# Editing a nanobody against a PqqD family protein

The target is a PqqD family protein from a Desulfobacterales bacterium. Its binding site combines a strand with neighboring helices.

Target sequence: MTLSDTTKVSVSDHTLTQNVRGETVMLNLDSECYFGLDKVGTRMWTVLCETESIQKAYETLKDRYDVAADVLRSDLVDFVEKMAGHGLLELHDK

Starting nanobody: EVKLVESGGGLVQPGGSLRLSCAASGSISDFQVLGWYRQTPGKQRDLVADIYRTGLMVYGDSVKGRFTISRDNTKNTVYLQMNSLKPEDTAVYYCYGIDRSGRTYWGQGTQVTVSS

Predicted starting complex, target first:
């Protein structure tokens, strides 16, 4: 599994989610593991799901947050890697 | 150098609740991950919960749906809300963190005892 700015992403078909007060509760139906996203993580995930692109998500989030560009890029890559590793996102090479 | 200090442990009956706190002497926003492990005597530490800088929260299998990790960056504190406690949850609970350089920090631990 190799991540780049051109990697496309989508929500796994076997993930159940529920928003609770701006946070997200997640269940991977295959592993039966529970996960959560706080308000920061929920925003990042929402933008990723809407843009389906790491580069577009980065650009969207950079416009909304006063954070160093290299920090945001590193966080976003780390987030995608961890979400995919837990089966919550699918990665596509297109 | 950051110091992590746990509090909130104690004795509780089965089915009860406790809230653990982990106060950091510096900014918790500088950590890549913060979380909780627990250890019973003679056993390896078990993951209880992680919270990543990005806001992802991951839970160990044994605490499935009963525990909730959270953070408050303004108070530099990480919390573990523990509900529906069972005798099997009896352990020393350790706060830990990993900073941007990969350096790991551990607290001294707080005892949680669940008994009838």
């Amino acid at each position: 599994m190799t991540l780049s700015d051109t990697t496309k992403v989508s929500v796994s078909d076997h993930t159940l989610t529920q928003n609770v007060r701006g946070e997200t509760v997640m269940l991977n139906l295959d592993s039966e593991c529970y996960f959560g996203l706080d308000k920061v993580g929920t925003r990042m995930w929402t933008v990723l799901c809407e843009t389906e692109s790491i580069q577009k998500a980065y650009e969207t989030l950079k416009d909304r947050y006063d954070v160093a560009a290299d920090v945001l890029r590193s966080d976003l890559v780390d987030f995608v890697e961890k979400m995919a590793g837990h089966g919550l996102l699918e990665l596509h090479d297109k | 150098e950051v110091k992590l200090v746990e509090s909130g442990g104690g004795l509780v009956q089965p089915g009860g609740s406790l809230r653990l706190s982990c106060a950091a002497s510096g900014s918790i926003s500088d950590f890549q991950v913060l979380g909780w492990y627990r250890q019973t005597p003679g056993k390896q530490r078990d993951l209880v919960a992680d919270i990543y800088r990005t806001g992802l929260m991951v839970y160990g299998d044994s605490v499935k749906g009963r525990f909730t990790i959270s953070r408050d960056n303004t108070k530099n504190t990480v919390y573990l809300q523990m509900n529906s406690l069972k005798p099997e949850d009896t352990a020393v609970y350790y706060c830990y963190g990993i900073d941007r350089s990969g350096r790991t920090y551990w607290g001294q631990g707080t005892q949680v005892t669940v008994s009838s």

Numbering is sequential along each chain. The binder's CDR2 loop lies along the target strand, Tyr34 to Leu37, and reaches helical residues from Asp75 to His86. All structures and changes in binding here come from computation, not experiment. Each variant is compared with the parent sequence, the best design so far.

## CDR2 and the target helices

Binder Tyr52 rests against target Lys82. Is editing Tyr52 to Lys enhancing, neutral or detrimental for affinity?

Prediction: Neutral, so the parent sequence stays. Lys52 still touches Lys82 despite their like charges, suggesting that this contact needs no aromatic ring.

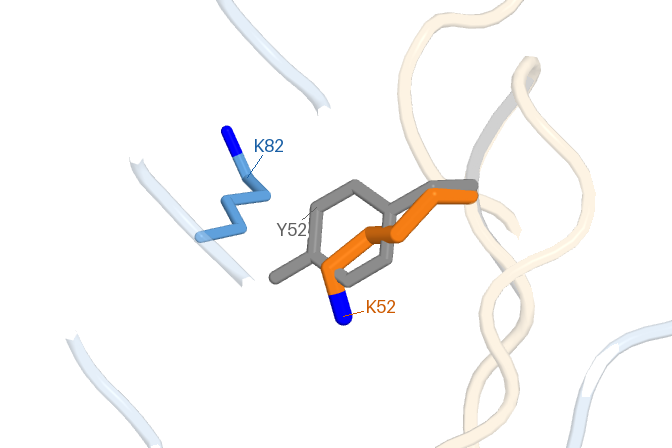
Tyr52 to Lys beside target Lys82, with the old side chain gray, the new one orange and the target blue. Each close-up shows one of several predicted models, with close polar atoms joined by dashes; the description keeps to bonds found in a majority of the models.

Binder Tyr52 touches target Lys82, Thr54 meets the helices, and Met57 and Tyr59 line the strand. Do Tyr52 to Phe, Thr54 to Asn, Met57 to Leu and Tyr59 to Pro leave affinity intact?

Prediction: No, it drops sharply, and no reliable pose emerges. Proline may distort the backbone along the strand, though no edit is isolated.

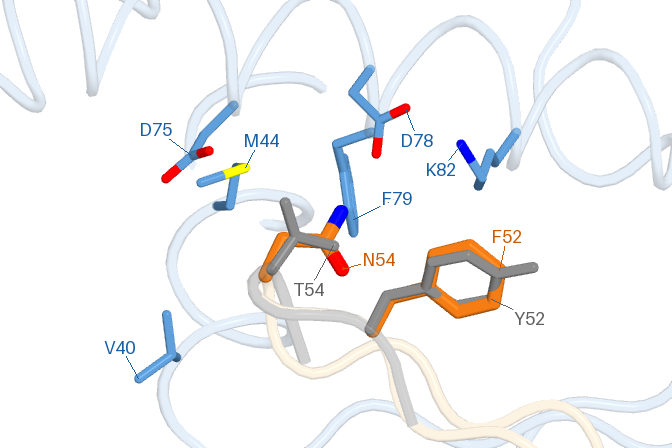
Thr54 to Asn and Tyr52 to Phe, overlaid on the parent pose near target Asp75, Phe79 and Lys82.

Binder Thr54 and Gly55 form backbone hydrogen bonds with target Gly41 and Asp38, respectively. Do Thr54 to Asp and Gly55 to Arg strengthen binding?

Prediction: No, binding weakens greatly, leaving the placement uncertain. Asp54 may repel target Asp75, while arginine may crowd the turn.

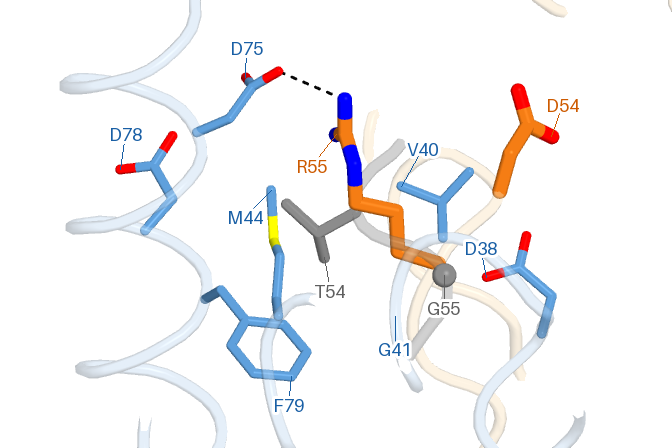
Gly55 to Arg and Thr54 to Asp near target Asp38, Gly41 and Asp75.

Binder Gly55 bonds to target Asp38, and binder Tyr59 touches target Tyr34. How should Gly55 to Asp with Tyr59 to Phe be classified?

Prediction: Strongly detrimental, without a dependable pose. An acid beside Asp38 is a plausible cause, although the lost tyrosine hydroxyl could also matter.

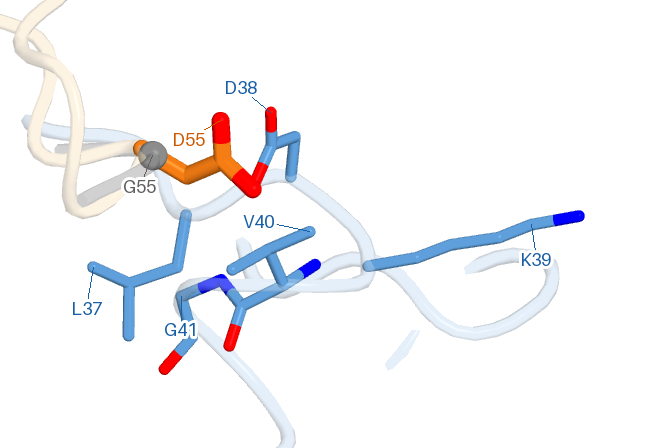
Gly55 to Asp, overlaid on the parent pose near target Asp38, Val40 and Gly41.

Does Gly55 to Arg alone, at that backbone contact with target Asp38, preserve affinity?

Prediction: No, it falls steeply, and the binder finds no clear position. Even a charge complementary to Asp38 fails, suggesting that the turn needs glycine's small size or backbone freedom.

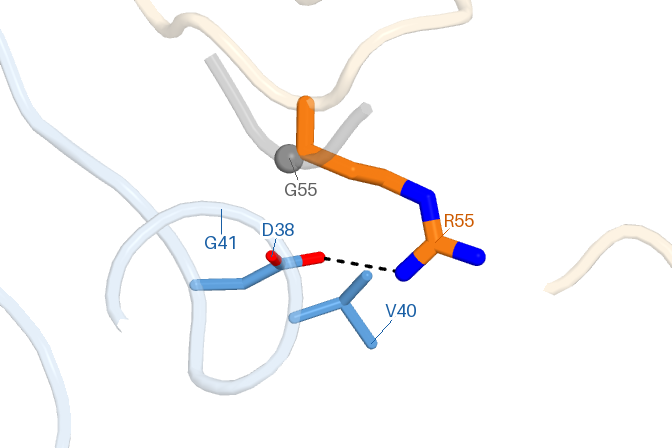
Gly55 to Arg beside target Asp38, Val40 and Gly41.

## Along the target strand

Binder Met57 makes a backbone hydrogen bond with target Gly36 and touches Gly36, Leu37 and Asp38. Does Met57 to Ile bring stronger binding?

Prediction: Yes, and this becomes the parent sequence. Ile57 keeps the bond but touches only Gly36. Contacts do not explain the gain; isoleucine's preference for strand conformations might.

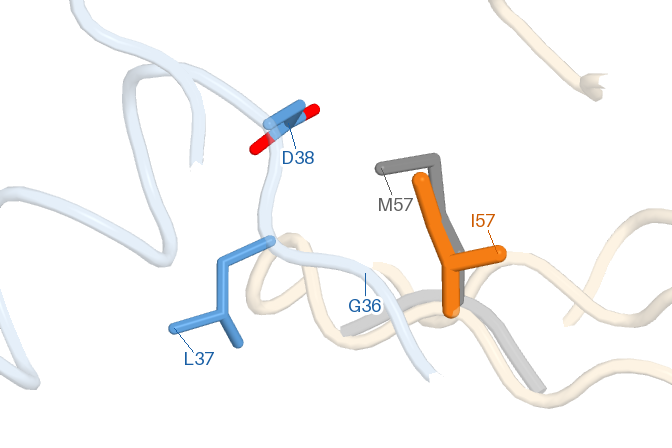
Met57 to Ile beside target Gly36, Leu37 and Asp38.

## CDR1 and the interface rim

Binder Gln32 has no lasting target contact. Is Gln32 to Asp enhancing, neutral or detrimental?

Prediction: Strongly detrimental. Asp32 also lacks a partner, but the binder shifts and its Thr54 loses the backbone bond to target Gly41. The effect appears indirect.

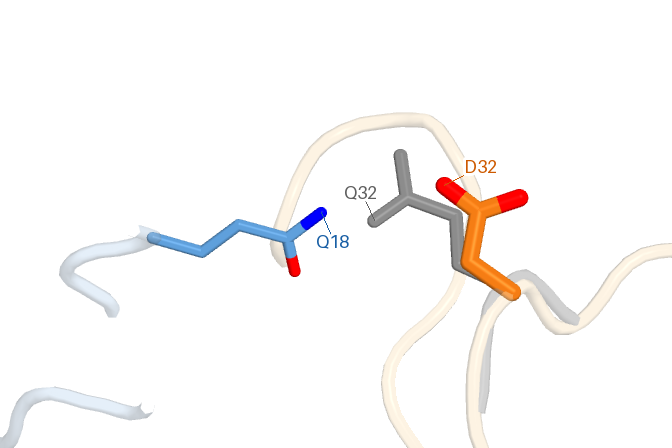
Gln32 to Asp near target Gln18, with the parent binder overlaid on the new pose.

Binder Leu34 sits away from the target. Does Leu34 to Met leave affinity intact?

Prediction: Yes, it is about the same, and the edit is not kept. Met34 stays off the interface too, which probably explains the tolerance.

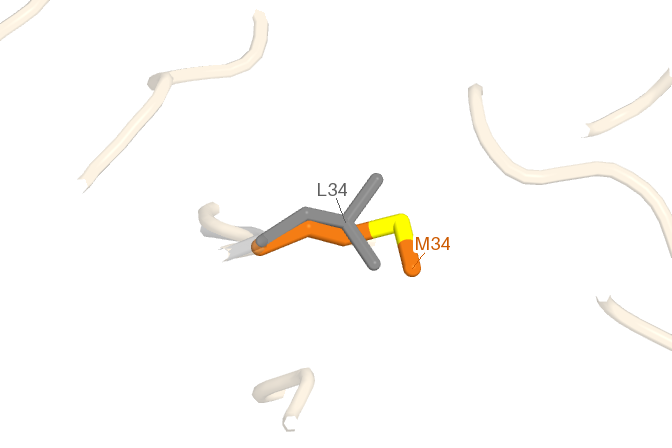
Leu34 to Met, with no target residue close enough to show.

Binder Thr54 bonds to target Gly41 and touches Asp75 and Phe79, while binder Val33, Leu34 and Arg100 lack stable target contacts. Do Val33 to Lys, Leu34 to Met, Thr54 to Val and Arg100 to Leu strengthen binding?

Prediction: No, binding roughly matches the parent sequence, which stays. Val54 keeps the packing without the bond, and binder Leu56 gains contact with target Phe35. These changes may offset each other.

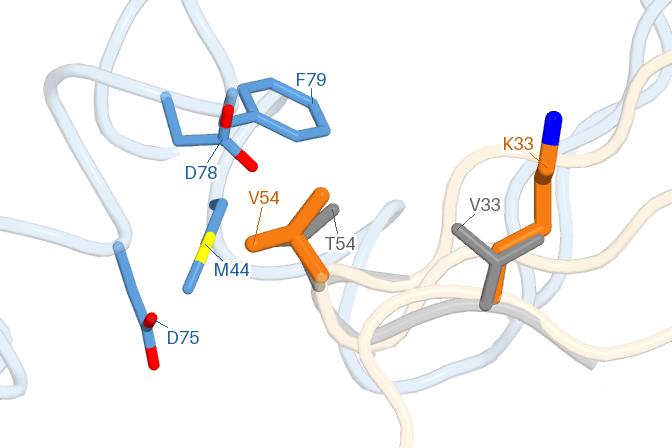
Thr54 to Val and Val33 to Lys, with target Met44, Asp75, Asp78 and Phe79.

Binder Ile57 pairs with target Gly36, while binder Ser29, Gln32 and Leu34 have no regular target partners. What effect do Ser29 to Phe, Gln32 to Glu, Leu34 to Met and Ile57 to Met have?

Prediction: A severely detrimental one, with no convincing pose. Restoring Met57 may undo the earlier gain, but the CDR1 edits could contribute.

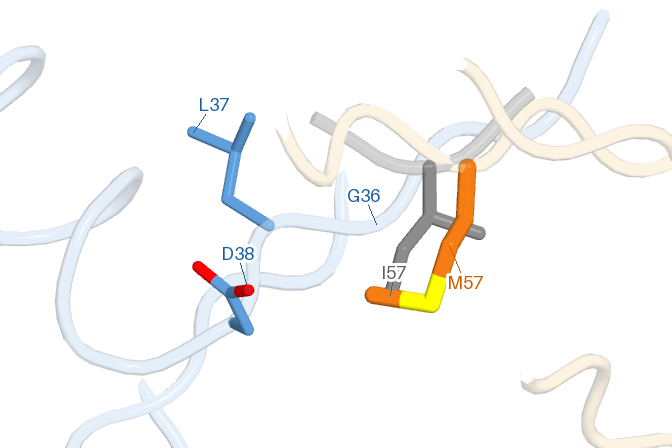
Ile57 to Met beside target Gly36, Leu37 and Asp38.

## Between strand and helix

In the current parent sequence, Leu56 nestles among target Leu37, Phe79, Lys82 and Met83, and binder Tyr52 also touches Lys82. Do Tyr52 to Phe and Leu56 to Phe preserve affinity?

Prediction: No, it drops heavily, and the pose is unresolved. Since position 52 tolerates lysine, an oversized ring at 56 is the likelier cause.

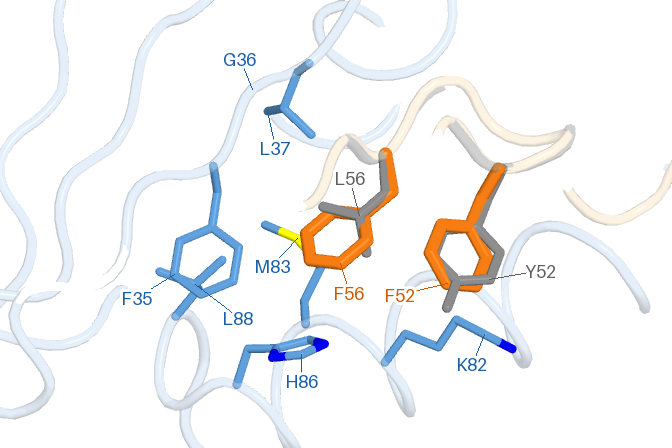
Leu56 to Phe and Tyr52 to Phe, overlaid on the parent pose near target Phe35, Leu37, Lys82 and Met83.

Binder Tyr52 and Leu56 meet target Lys82, while binder Gly55 and Tyr59 bond to the target backbone at Asp38 and Tyr34. Do Tyr52 to Asn, Gly55 to Ser, Leu56 to Tyr and Tyr59 to Ser tighten binding?

Prediction: No, binding is far weaker, with no trustworthy arrangement. Losing glycine, crowding position 56 and removing aromatic packing could each be responsible.

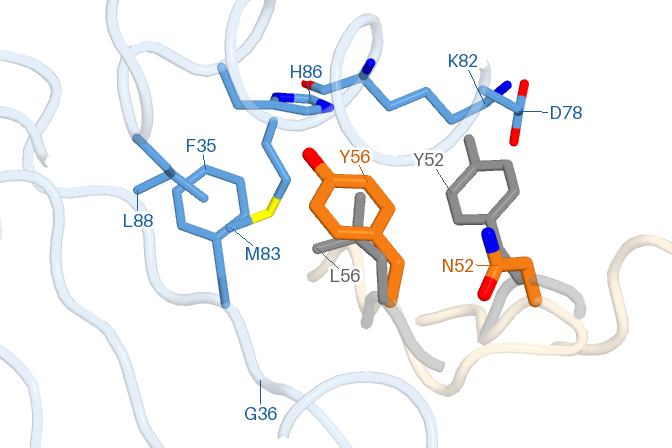
Leu56 to Tyr and Tyr52 to Asn, overlaid on the parent pose near target Phe35, Lys82 and Met83.

Binder Val58 touches target Phe35 and His86, and binder Tyr59 lies against target Tyr34 and Phe35. Is Val58 to Ile with Tyr59 to Asp enhancing, neutral or detrimental?

Prediction: Highly detrimental, with no settled pose. Aspartate probably suits this aromatic surface poorly, though isoleucine's extra bulk may also hurt.

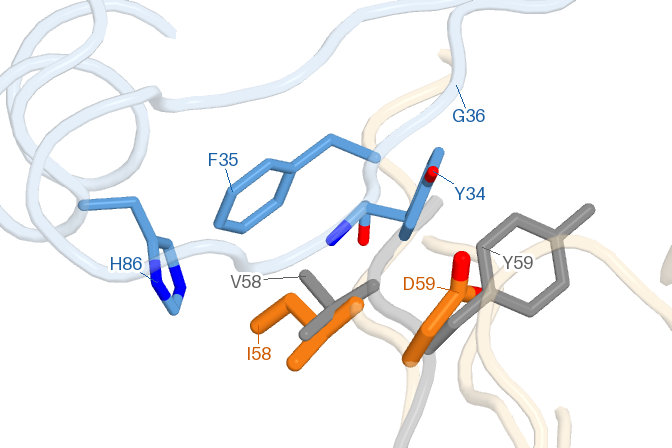
Val58 to Ile and Tyr59 to Asp, overlaid on the parent pose near target Tyr34, Phe35 and His86.

## The CDR2 turn and surrounding loops

Binder Thr54 contacts target Gly41, Asp75 and Phe79, and binder Ile57 pairs with target Gly36. Binder Ser29 and Gln32 lack persistent contacts. Do Ser29 to Leu, Gln32 to Asp, Thr54 to Val and Ile57 to Leu leave affinity unchanged?

Prediction: No, it increases, and all four edits enter the parent sequence. Val54 loses the Gly41 bond but adds target Asp78 to its packing. Leu57 keeps its bond and reaches target Leu37, while binder Leu56 picks up target Phe35.

Better nonpolar packing may explain the gain, but no single edit can take credit. Asp32, harmful alone and still without a partner, is accommodated in this combination.

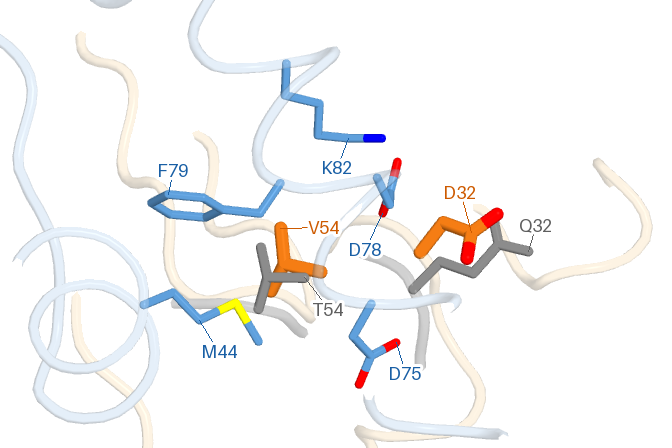
Thr54 to Val and Gln32 to Asp, with target Asp75, Asp78, Phe79 and Lys82.

Binder Gly55 still bonds to target Asp38. Does Gly55 to Glu bring stronger binding?

Prediction: No, binding weakens drastically, and no reliable complex emerges. Because arginine also fails here, shape probably matters more than charge.

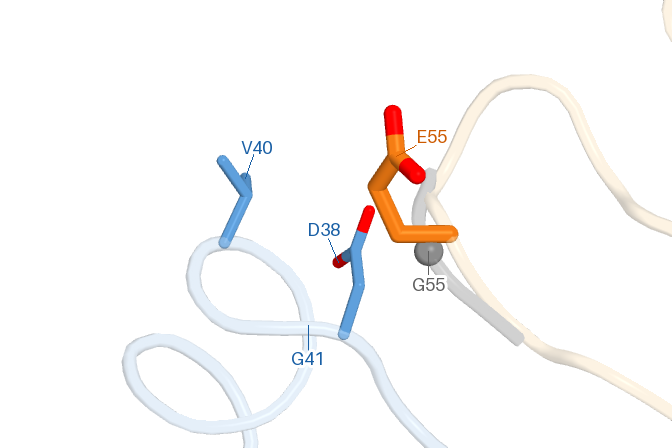
Gly55 to Glu beside target Asp38, Val40 and Gly41.

Neither Leu34 nor Arg100 of the binder consistently touches the target. How should Leu34 to Met with Arg100 to Leu be classified?

Prediction: Enhancing, and both are kept. Neither new residue engages the target, but binder Asp32 gains a salt bridge to target Lys82, perhaps through loop adjustment. Both edits appear in an earlier neutral variant lacking Asp32, so their value may depend on context.

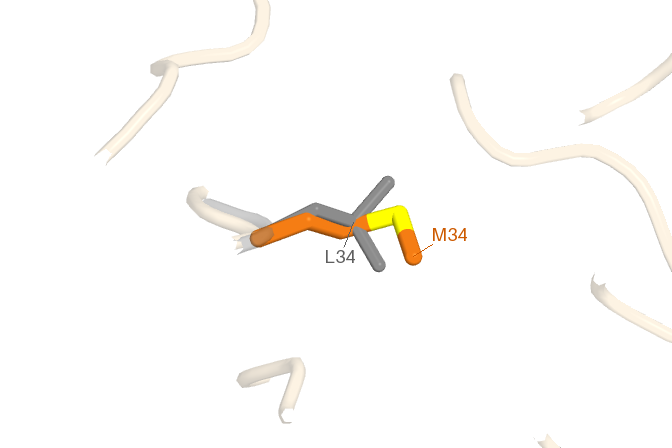
Leu34 to Met, with no target residue near enough to draw.

## The whole interface

This last variant is the best overall, with predicted binding far stronger than the starting nanobody's and a confidently modelled interface. It carries Leu29, Asp32, Met34, Val54, Leu57 and Leu100.

Final sequence: EVKLVESGGGLVQPGGSLRLSCAASGSILDFDVMGWYRQTPGKQRDLVADIYRVGLLVYGDSVKGRFTISRDNTKNTVYLQMNSLKPEDTAVYYCYGIDLSGRTYWGQGTQVTVSS

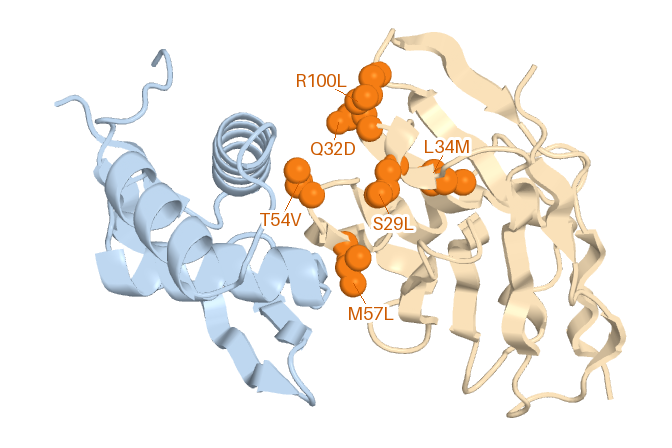
The final complex, with the target pale blue, the binder pale orange and the changed side chains as orange spheres.

The predictions favor a binder whose CDR2 carries the interface, with Gly55, Leu57 and Tyr59 hydrogen bonding backbone to backbone with target Asp38, Gly36 and Tyr34. Modest aliphatic side chains suit binder positions 54, 56, 57 and 58, and tyrosine at 59 covers target Tyr34 and Phe35. Position 52 accepts tyrosine or lysine.

Around this core, binder Arg53, Arg71 and Asp32 form salt bridges with target Asp75, Asp38 and Lys82, respectively. Asp32 also sits near the like charge of target Asp78 and is favored only alongside other edits.

Above all, the predictions argue against replacing Gly55. With less certainty, since these edits come only in combinations, they also disfavor aromatic rings at 56, aspartate or asparagine at 54, and giving up Tyr59.